# A nanobody against 4-oxalocrotonate tautomerase

The starting design is a nanobody that sits against a loop region and an adjoining helix of 4-oxalocrotonate tautomerase from Burkholderiales. All structures here, and all gains or losses in binding, are computed rather than measured.

Target sequence: MPLTRISAPRHLPHAKVKALADAAQEALVSTCNVPPNDLFQLLARFDAEEMILDPTFGGVRRSLDACIVEITFLQGRTDEQKRQLYKQLTARAVEAGFRPDDVMIALVENSRMDWSLGHGVAYADHVQSSKQAES

Starting nanobody: QVQLVESGGGLVQAGGSLRLSCAASGYTDSILRMGWFRQAPGKEREGVAAMYLADDGTLYADSVKGRFTISRDKGKNTVYLQMDSLKPEDTATYYCAAISKSSSGILTLHWGQGTQVTVSS

Structure prediction before any mutation:
Amino acid sequence: MPLTRISAPRHLPHAKVKALADAAQEALVSTCNVPPNDLFQLLARFDAEEMILDPTFGGVRRSLDACIVEITFLQGRTDEQKRQLYKQLTARAVEAGFRPDDVMIALVENSRMDWSLGHGVAYADHVQSSKQAES
Amino acid sequence: QVQLVESGGGLVQAGGSLRLSCAASGYTDSILRMGWFRQAPGKEREGVAAMYLADDGTLYADSVKGRFTISRDKGKNTVYLQMDSLKPEDTATYYCAAISKSSSGILTLHWGQGTQVTVSS
């Protein structure tokens, strides 16, 4: 059930941004018990003047190709699962041609009460069903 | 308030060399990174080379590694791009860019006006 948001510079080729989105999904599946078919992604493009990132904060040398990957998912992952998520996502992004310093990841954890999957119903109010996969 | 002035563009034969310069002036903020972008007709603007002014760290696009060198004058905010072994594919408008940070932490991206580089076969 993760919602993945990717903020990318407009000048990057669409195929490269798509590869970063694939890297995020594959890392979620391999490290965070996300079902492979549980896919919600938004890819947003920004002109350089509208995506201004500190080039050196935290000892990281960001280029103008730097992207942000934000993932909202249900709480309950361990610190080690998060460490492996960052590692695996970044490694897969590097295989796709990204510099590791250009991939910034932020997680937002929430509860079932913080989701409505549609129809105005809180996810916390769903009847337990074998059709629902927690992620 | 930061102003960037590029120079050094022109026509050159394939295999030749050019040196671009970019002088920064009129700033009260710290310049964190200076670099070069290029845009060929019909293409998106792409990064070429960058220099991080605190430690002179450098960054190059794969397409120019080993052929282009970014450098600067010590104690000045002027950067240079030495372009050797030029190819027709390097034909583009080259833009200097800088990121500055104010004392209050506000980041600003600055662009030069661009200088044309044309590489003929």

Residues are numbered sequentially along each chain, without an antibody numbering scheme. Binder L32, R33, Y52 and I99 gather around target P55, while binder R33 and F37 meet target L64. Salt bridges join binder D55 to target R61 and binder K101 to target D54. At the target helix, A48 lies against binder L109 and W111.

## D29F/R33Y/A54S/T108S

Of the binder residues replaced, only R33 in CDR1 makes steady contact, lying against target P55 and L64 and hydrogen-bonding to the R62 backbone. Under these substitutions, the predicted interface becomes weaker, and the starting design remains the running best. The mutant cannot be placed reliably, so its contacts offer no explanation.

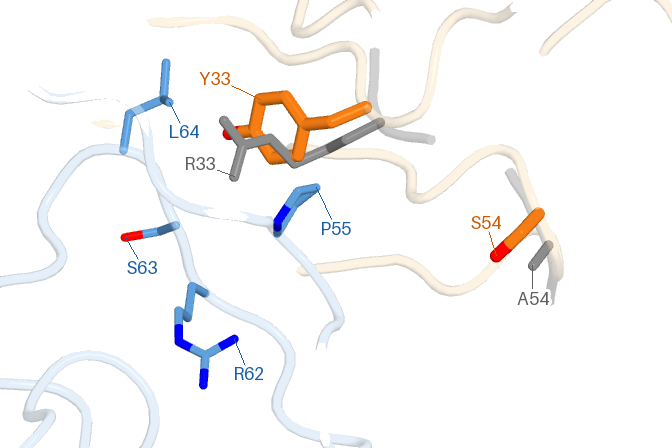
R33Y and A54S near target P55, R62 and L64, with old side chains gray, new ones orange and target residues blue. Throughout, dashed lines are the polar contacts of just the one model drawn; the text goes by what most predictions agree on, which may be fewer bonds.

## Y52R/I99L

Binder Y52 in CDR2 touches target P55, T56 and R61 and hydrogen-bonds to the R62 backbone; binder I99 in CDR3 also meets P55. Y52R/I99L appears to impair predicted binding severely. No dependable pose emerges. Exchanging an aromatic ring for a positive charge beside target R61 is a plausible cause, though I99L may contribute.

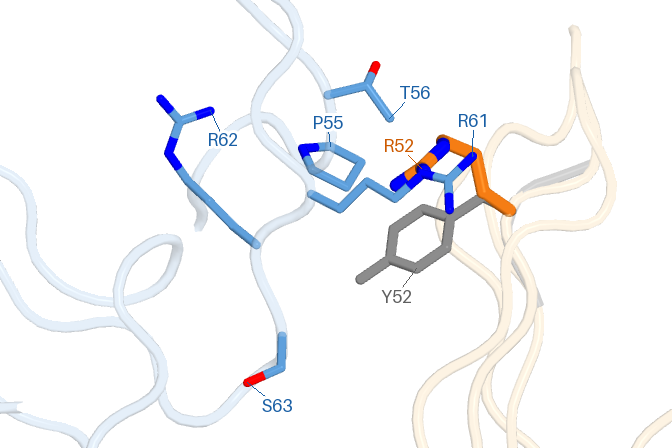
Y52R, overlaid on the earlier design's pose, beside target P55, T56 and R61.

## R33Y/Y52F

Binder R33 and Y52 both touch target P55 and hydrogen-bond to the R62 backbone. The mutant's predicted affinity is roughly maintained, and it is not carried forward. Those hydrogen bonds disappear, but both rings preserve the earlier packing, and binder F52 also rests on target R62. This suggests that the bonds are dispensable when aromatic packing is available.

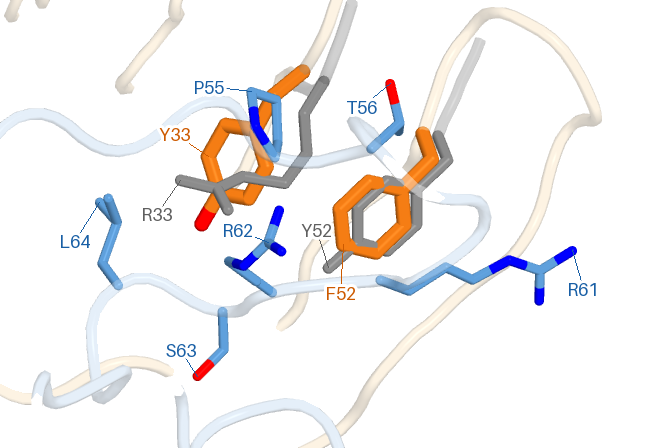
R33Y and Y52F with target P55, R61, R62 and L64.

## Y52R/L109P

Binder Y52, against target P55 and R61, changes together with CDR3 residue L109, which touches target A48. On this prediction, Y52R/L109P would make binding much weaker. The model finds no convincing arrangement. Arginine may be repelled by target R61, and proline may distort CDR3 by restricting its backbone.

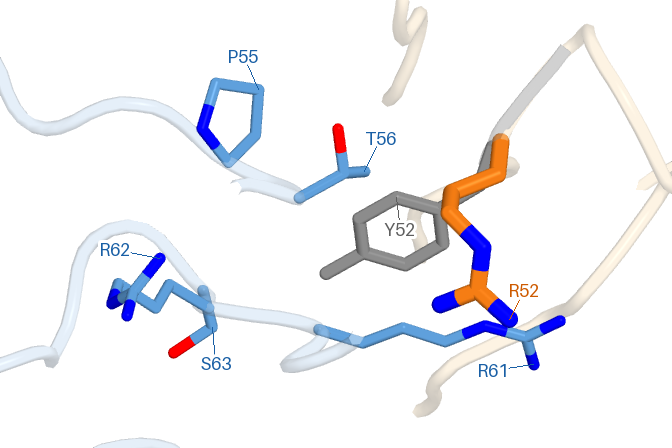
Y52R superimposed on the earlier design's pose, with target P55, R61 and R62.

## R33K/Y52R/L107V

Binder R33 and Y52 hold the target's R62 backbone, while L107 in CDR3 lies against target I52 and D54. As a variant of the running best, this mutant is predicted to be a far weaker binder. Its placement is uncertain. Every mutant containing Y52R fares badly, which casts suspicion on that substitution without isolating it.

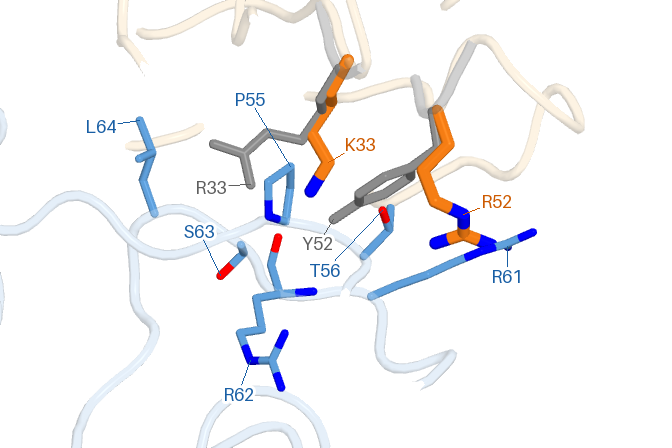
R33K and Y52R laid onto the earlier design's pose, near target P55, R61, R62 and L64.

## R33F/T58L/L59F/K101R

Binder R33 bonds to the target's R62 backbone, T58 grazes target R61, L59 touches target S63 and R99, and K101 pairs with target D54. Under these substitutions, the interface is expected to weaken.

Binder F59 and R101 keep their predecessors' partners, and F33 packs against target P55, S63 and L64 without the backbone bond. Binder L58 makes no lasting contact, while Y52 gains a hydrogen bond to the target's S63 backbone. These mixed changes do not clearly explain the decline.

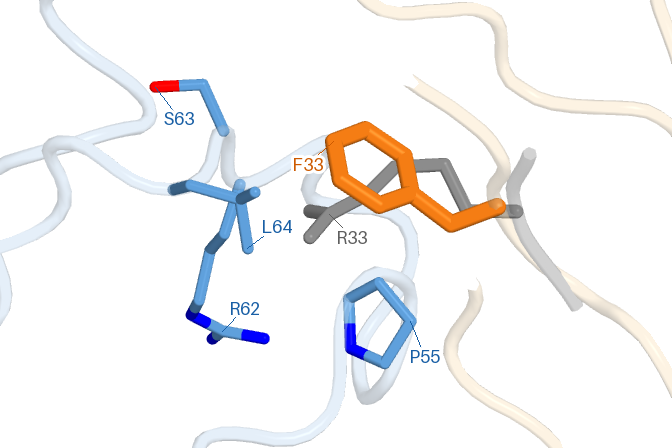
R33F beside target P55, R62, S63 and L64.

## R33Y/Y52W/A54E/G57A

Binder R33 and Y52 share target P55 and the R62 backbone. In CDR2, A54 has no steady partner and G57 only brushes target R61. The combination appears to improve predicted binding, and it becomes the running best.

Binder Y33 now hydrogen-bonds to the backbone of target L64, and W52 to that of target P55 and R62; both also reach target S63. Binder A57 rests on target R61, binder I99 and L109 gain contact with target L64, and binder E54 stays unengaged. Rings that combine broad surfaces with hydrogen-bond donors probably suit this loop's accessible backbone, although no single substitution can take the credit.

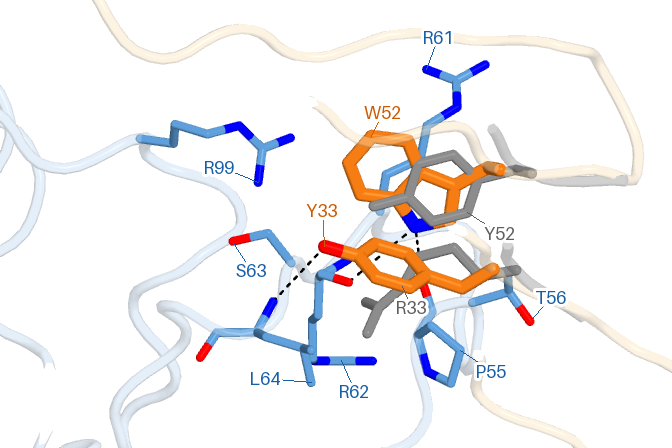
Y52W and R33Y against target P55, R61, R62, S63 and L64.

## L32S/D55E/L59V/L107H

Binder L32 touches target P55, D55 pairs with target R61, L59 meets target R99, and L107 covers target I52 and D54. The mutant's computed affinity falls sharply, and no trustworthy pose remains. Replacing three leucines with smaller or more polar residues probably sacrifices nonpolar packing, and the longer glutamate may fit the salt bridge less well.

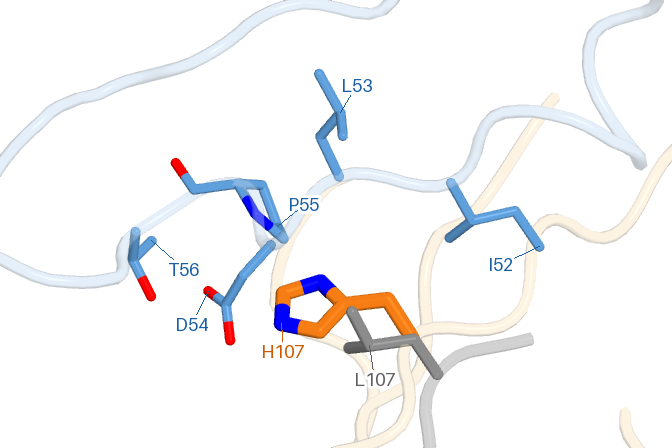
L107H overlaid on the earlier design's pose, near target I52, D54 and P55.

## A57L/L109R

Binder A57 rests on target R61, and L109 now spans target A48, E49, I52 and L64. On this prediction, A57L/L109R would make binding far weaker. The new contacts cannot be assigned with confidence. Arginine may be poorly accommodated in a largely nonpolar patch, despite target E49, and leucine may be too bulky at binder position 57.

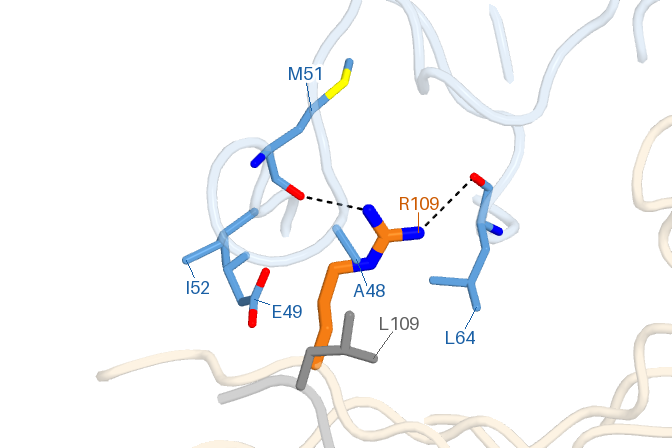
L109R with target A48, E49, I52 and L64.

## M34I/W52Y/A57G

Binder W52 bonds to the backbone of target P55 and R62, and A57 touches target R61. Both revert here, alongside a substitution at binder M34, which has no steady target contact. Relative to the running best, the mutant is a weaker predicted binder.

Binder Y52 retains the bond to target R62 but not to P55, G57 scarcely reaches target R61, and the unchanged Y33 loses its bond to target L64. The earlier gain therefore seems to depend on W52, A57 or both, provided M34I is harmless.

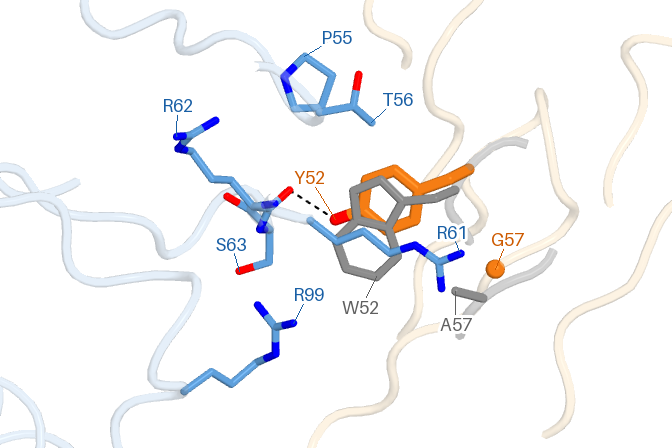
W52Y and A57G near target P55, R61 and R62.

## W52Y/L53F/L107F

Binder W52 lies across target P55 and R61 through S63, its neighbour L53 makes no lasting contact, and binder L107 meets target I52 and D54. Under these substitutions, the modelled interface becomes much weaker, with no reliable pose. The loss exceeds that of the previous W52Y mutant, hinting that at least one phenylalanine adds a penalty.

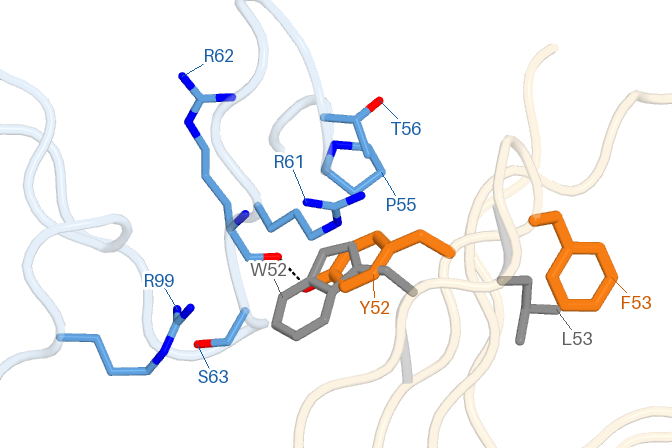
W52Y and L53F with target P55, T56, R61 and R62.

## D55F/L109A

Binder D55 forms the salt bridge with target R61, and L109 sits among target A48, E49, I52 and L64. D55F/L109A appears to impair predicted binding greatly. The mutant has no well-defined placement. Phenylalanine cannot pair charges and alanine offers little packing surface, so either substitution could be responsible.

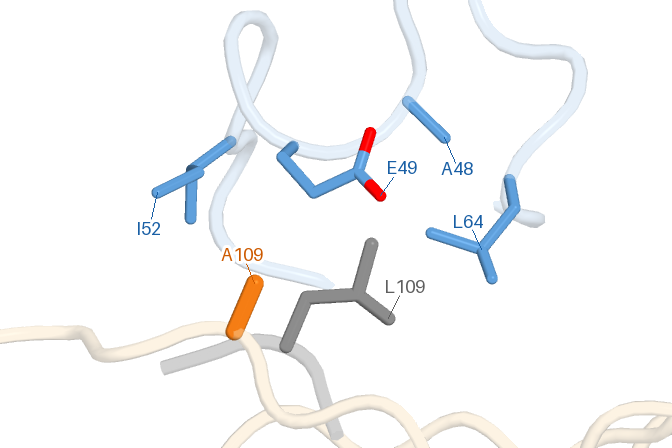
L109A beside target A48, E49, I52 and L64.

## A57G/L59Y/L109Y

Binder A57 touches target R61, L59 touches target R99, and L109 links the target helix with I52 and L64. The mutant's predicted affinity drops steeply.

Binder Y59 shifts to target S63, L64 and D65, hydrogen-bonding to the last, while G57 nearly loses target R61. Binder Y109 keeps only target A48, and W111 gives up its hydrogen bond to target E49. The new contacts apparently cannot offset these losses, which suggest that tyrosine fits the leucine's site poorly.

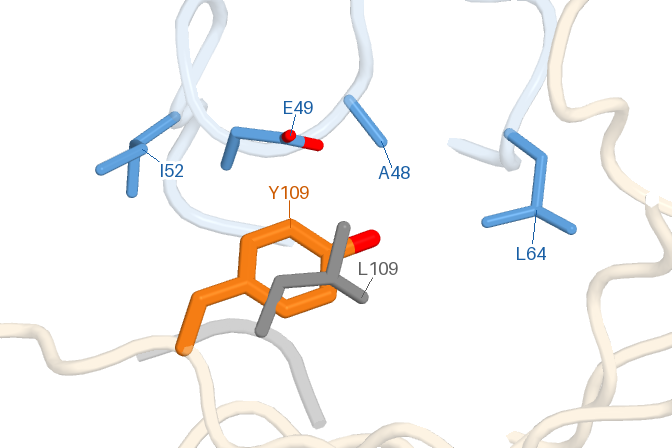
L109Y near target A48, E49, I52 and L64.

## Y33R/L107V/L109K

Binder Y33 lies against target P55, S63 and L64 and bonds to the L64 backbone, while binder L107 and L109 both touch target I52. On this prediction, the substitutions would make binding much weaker. No credible pose results. Because the starting design accommodates R33, the shortened or charged CDR3 side chains are plausible causes, though their effects cannot be separated.

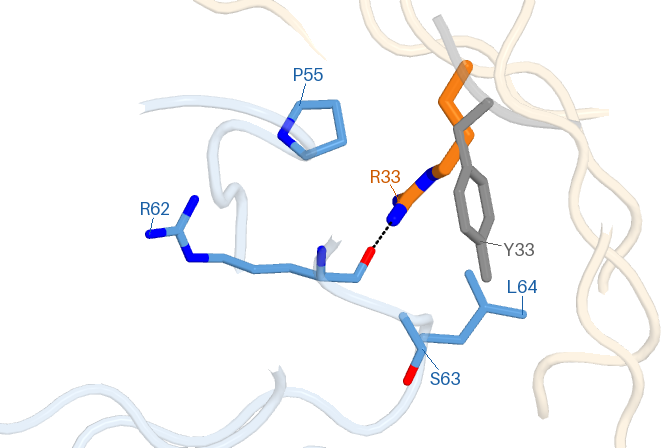
Y33R with target P55, R62, S63 and L64.

## D55Y/L59Y

Binder D55 pairs with target R61, and L59 leans on target R99. As a variant of the running best, D55Y/L59Y is expected to bind more weakly. Binder Y59 still meets target R99, whereas Y55 trades the salt bridge for packing against target T56 and R61. The lost charge pairing is the likelier cost.

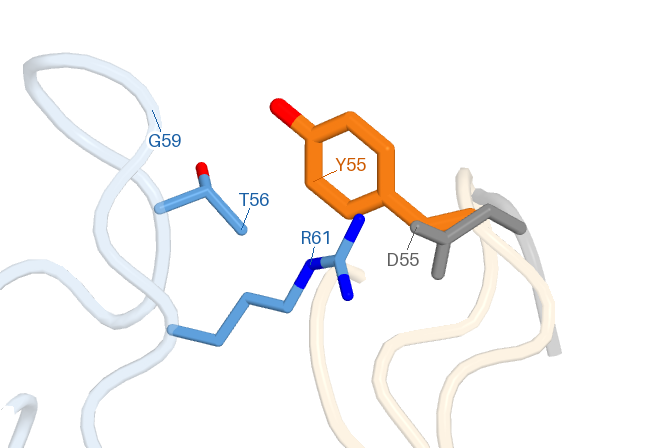
D55Y beside target T56, G59 and R61.

## L32P/L59I

Binder L32 in CDR1 touches target P55, and L59 in CDR2 touches target R99. Under L32P/L59I, the predicted interface becomes stronger, and both substitutions join the running best. Each new residue keeps the same partner, so the contacts leave the gain unexplained. Proline may steady CDR1, or the branching of isoleucine may favor the bound shape of CDR2.

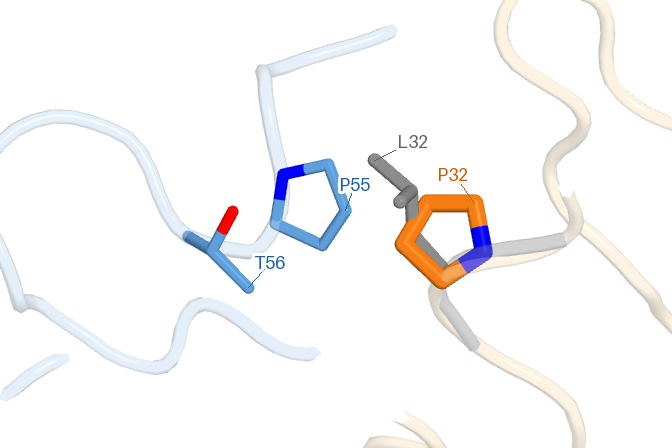
L32P next to target P55 and T56.

## D56G/T108S

Binder D56 has no steady target contact, and T108 only skims target I52. D56G/T108S appears to have little effect on predicted binding, and the running best is unchanged. Neither new residue engages the target, consistent with both positions being peripheral.

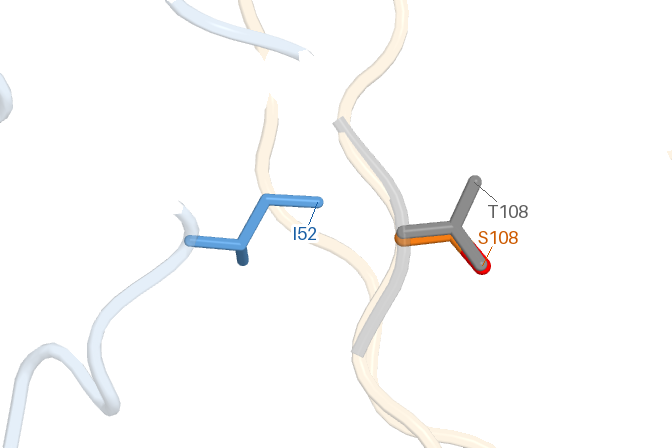
T108S near target I52.

## L53P/D56G/A97I

Binder L53 and D56 make no lasting contact, while A97, at the base of CDR3, just reaches target L64. The mutant's predicted affinity increases, and it becomes the running best.

Binder I97 now packs against target L64, and L107 extends to target P55; binder P53 and G56 remain unengaged. Fuller nonpolar packing around L64 is a likely reason, particularly as D56G also occurs in a neutral mutant. An effect of proline on the shape of CDR2 cannot be excluded.

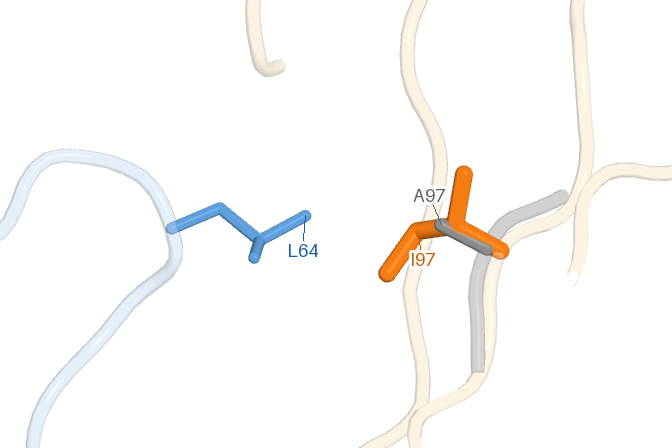
A97I beside target L64.

## The resulting design and what the target wants

The best design overall carries L32P/R33Y/Y52W/L53P/A54E/D56G/G57A/L59I/A97I. Its interface is modelled with confidence, and it is predicted to bind far better than the starting design.

Final nanobody: QVQLVESGGGLVQAGGSLRLSCAASGYTDSIPYMGWFRQAPGKEREGVAAMWPEDGATIYADSVKGRFTISRDKGKNTVYLQMDSLKPEDTATYYCIAISKSSSGILTLHWGQGTQVTVSS

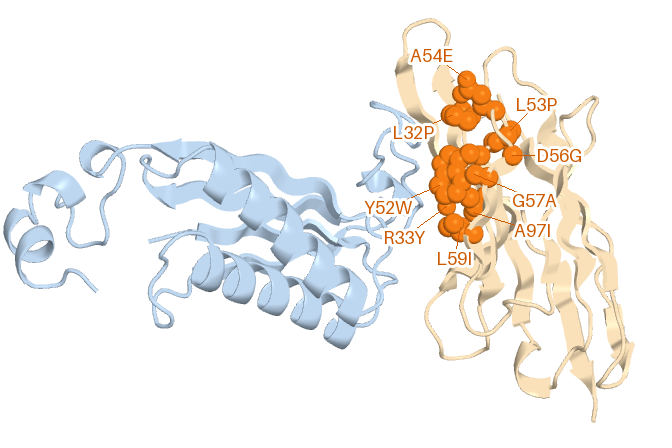
The final complex, with the target pale blue, the binder pale orange and side chains that differ from the start as orange spheres.

The predictions favor a binder that surrounds target P55 and L64 with aromatic and aliphatic side chains. Binder Y33 and W52 carry the centre, packing against the loop while hydrogen-bonding to its backbone. Binder P32, I99 and L107 add cover at target P55, and binder F37, I97 and L109 do so at target L64, with L109 also reaching the helix. Around this core, the favored designs keep an acid at binder 55 for target R61, lysine at 101 for target D54, and tryptophan at 111 for target E49. They place a small alanine at binder 57 and an aliphatic residue at 59.

The predictions disfavor designs that put arginine at binder 52, remove the acid at 55, or replace the leucines at 107 and 109, whether with smaller, aromatic or charged residues. Because the substitutions come in groups, these preferences are firmer for the combinations than for any one residue.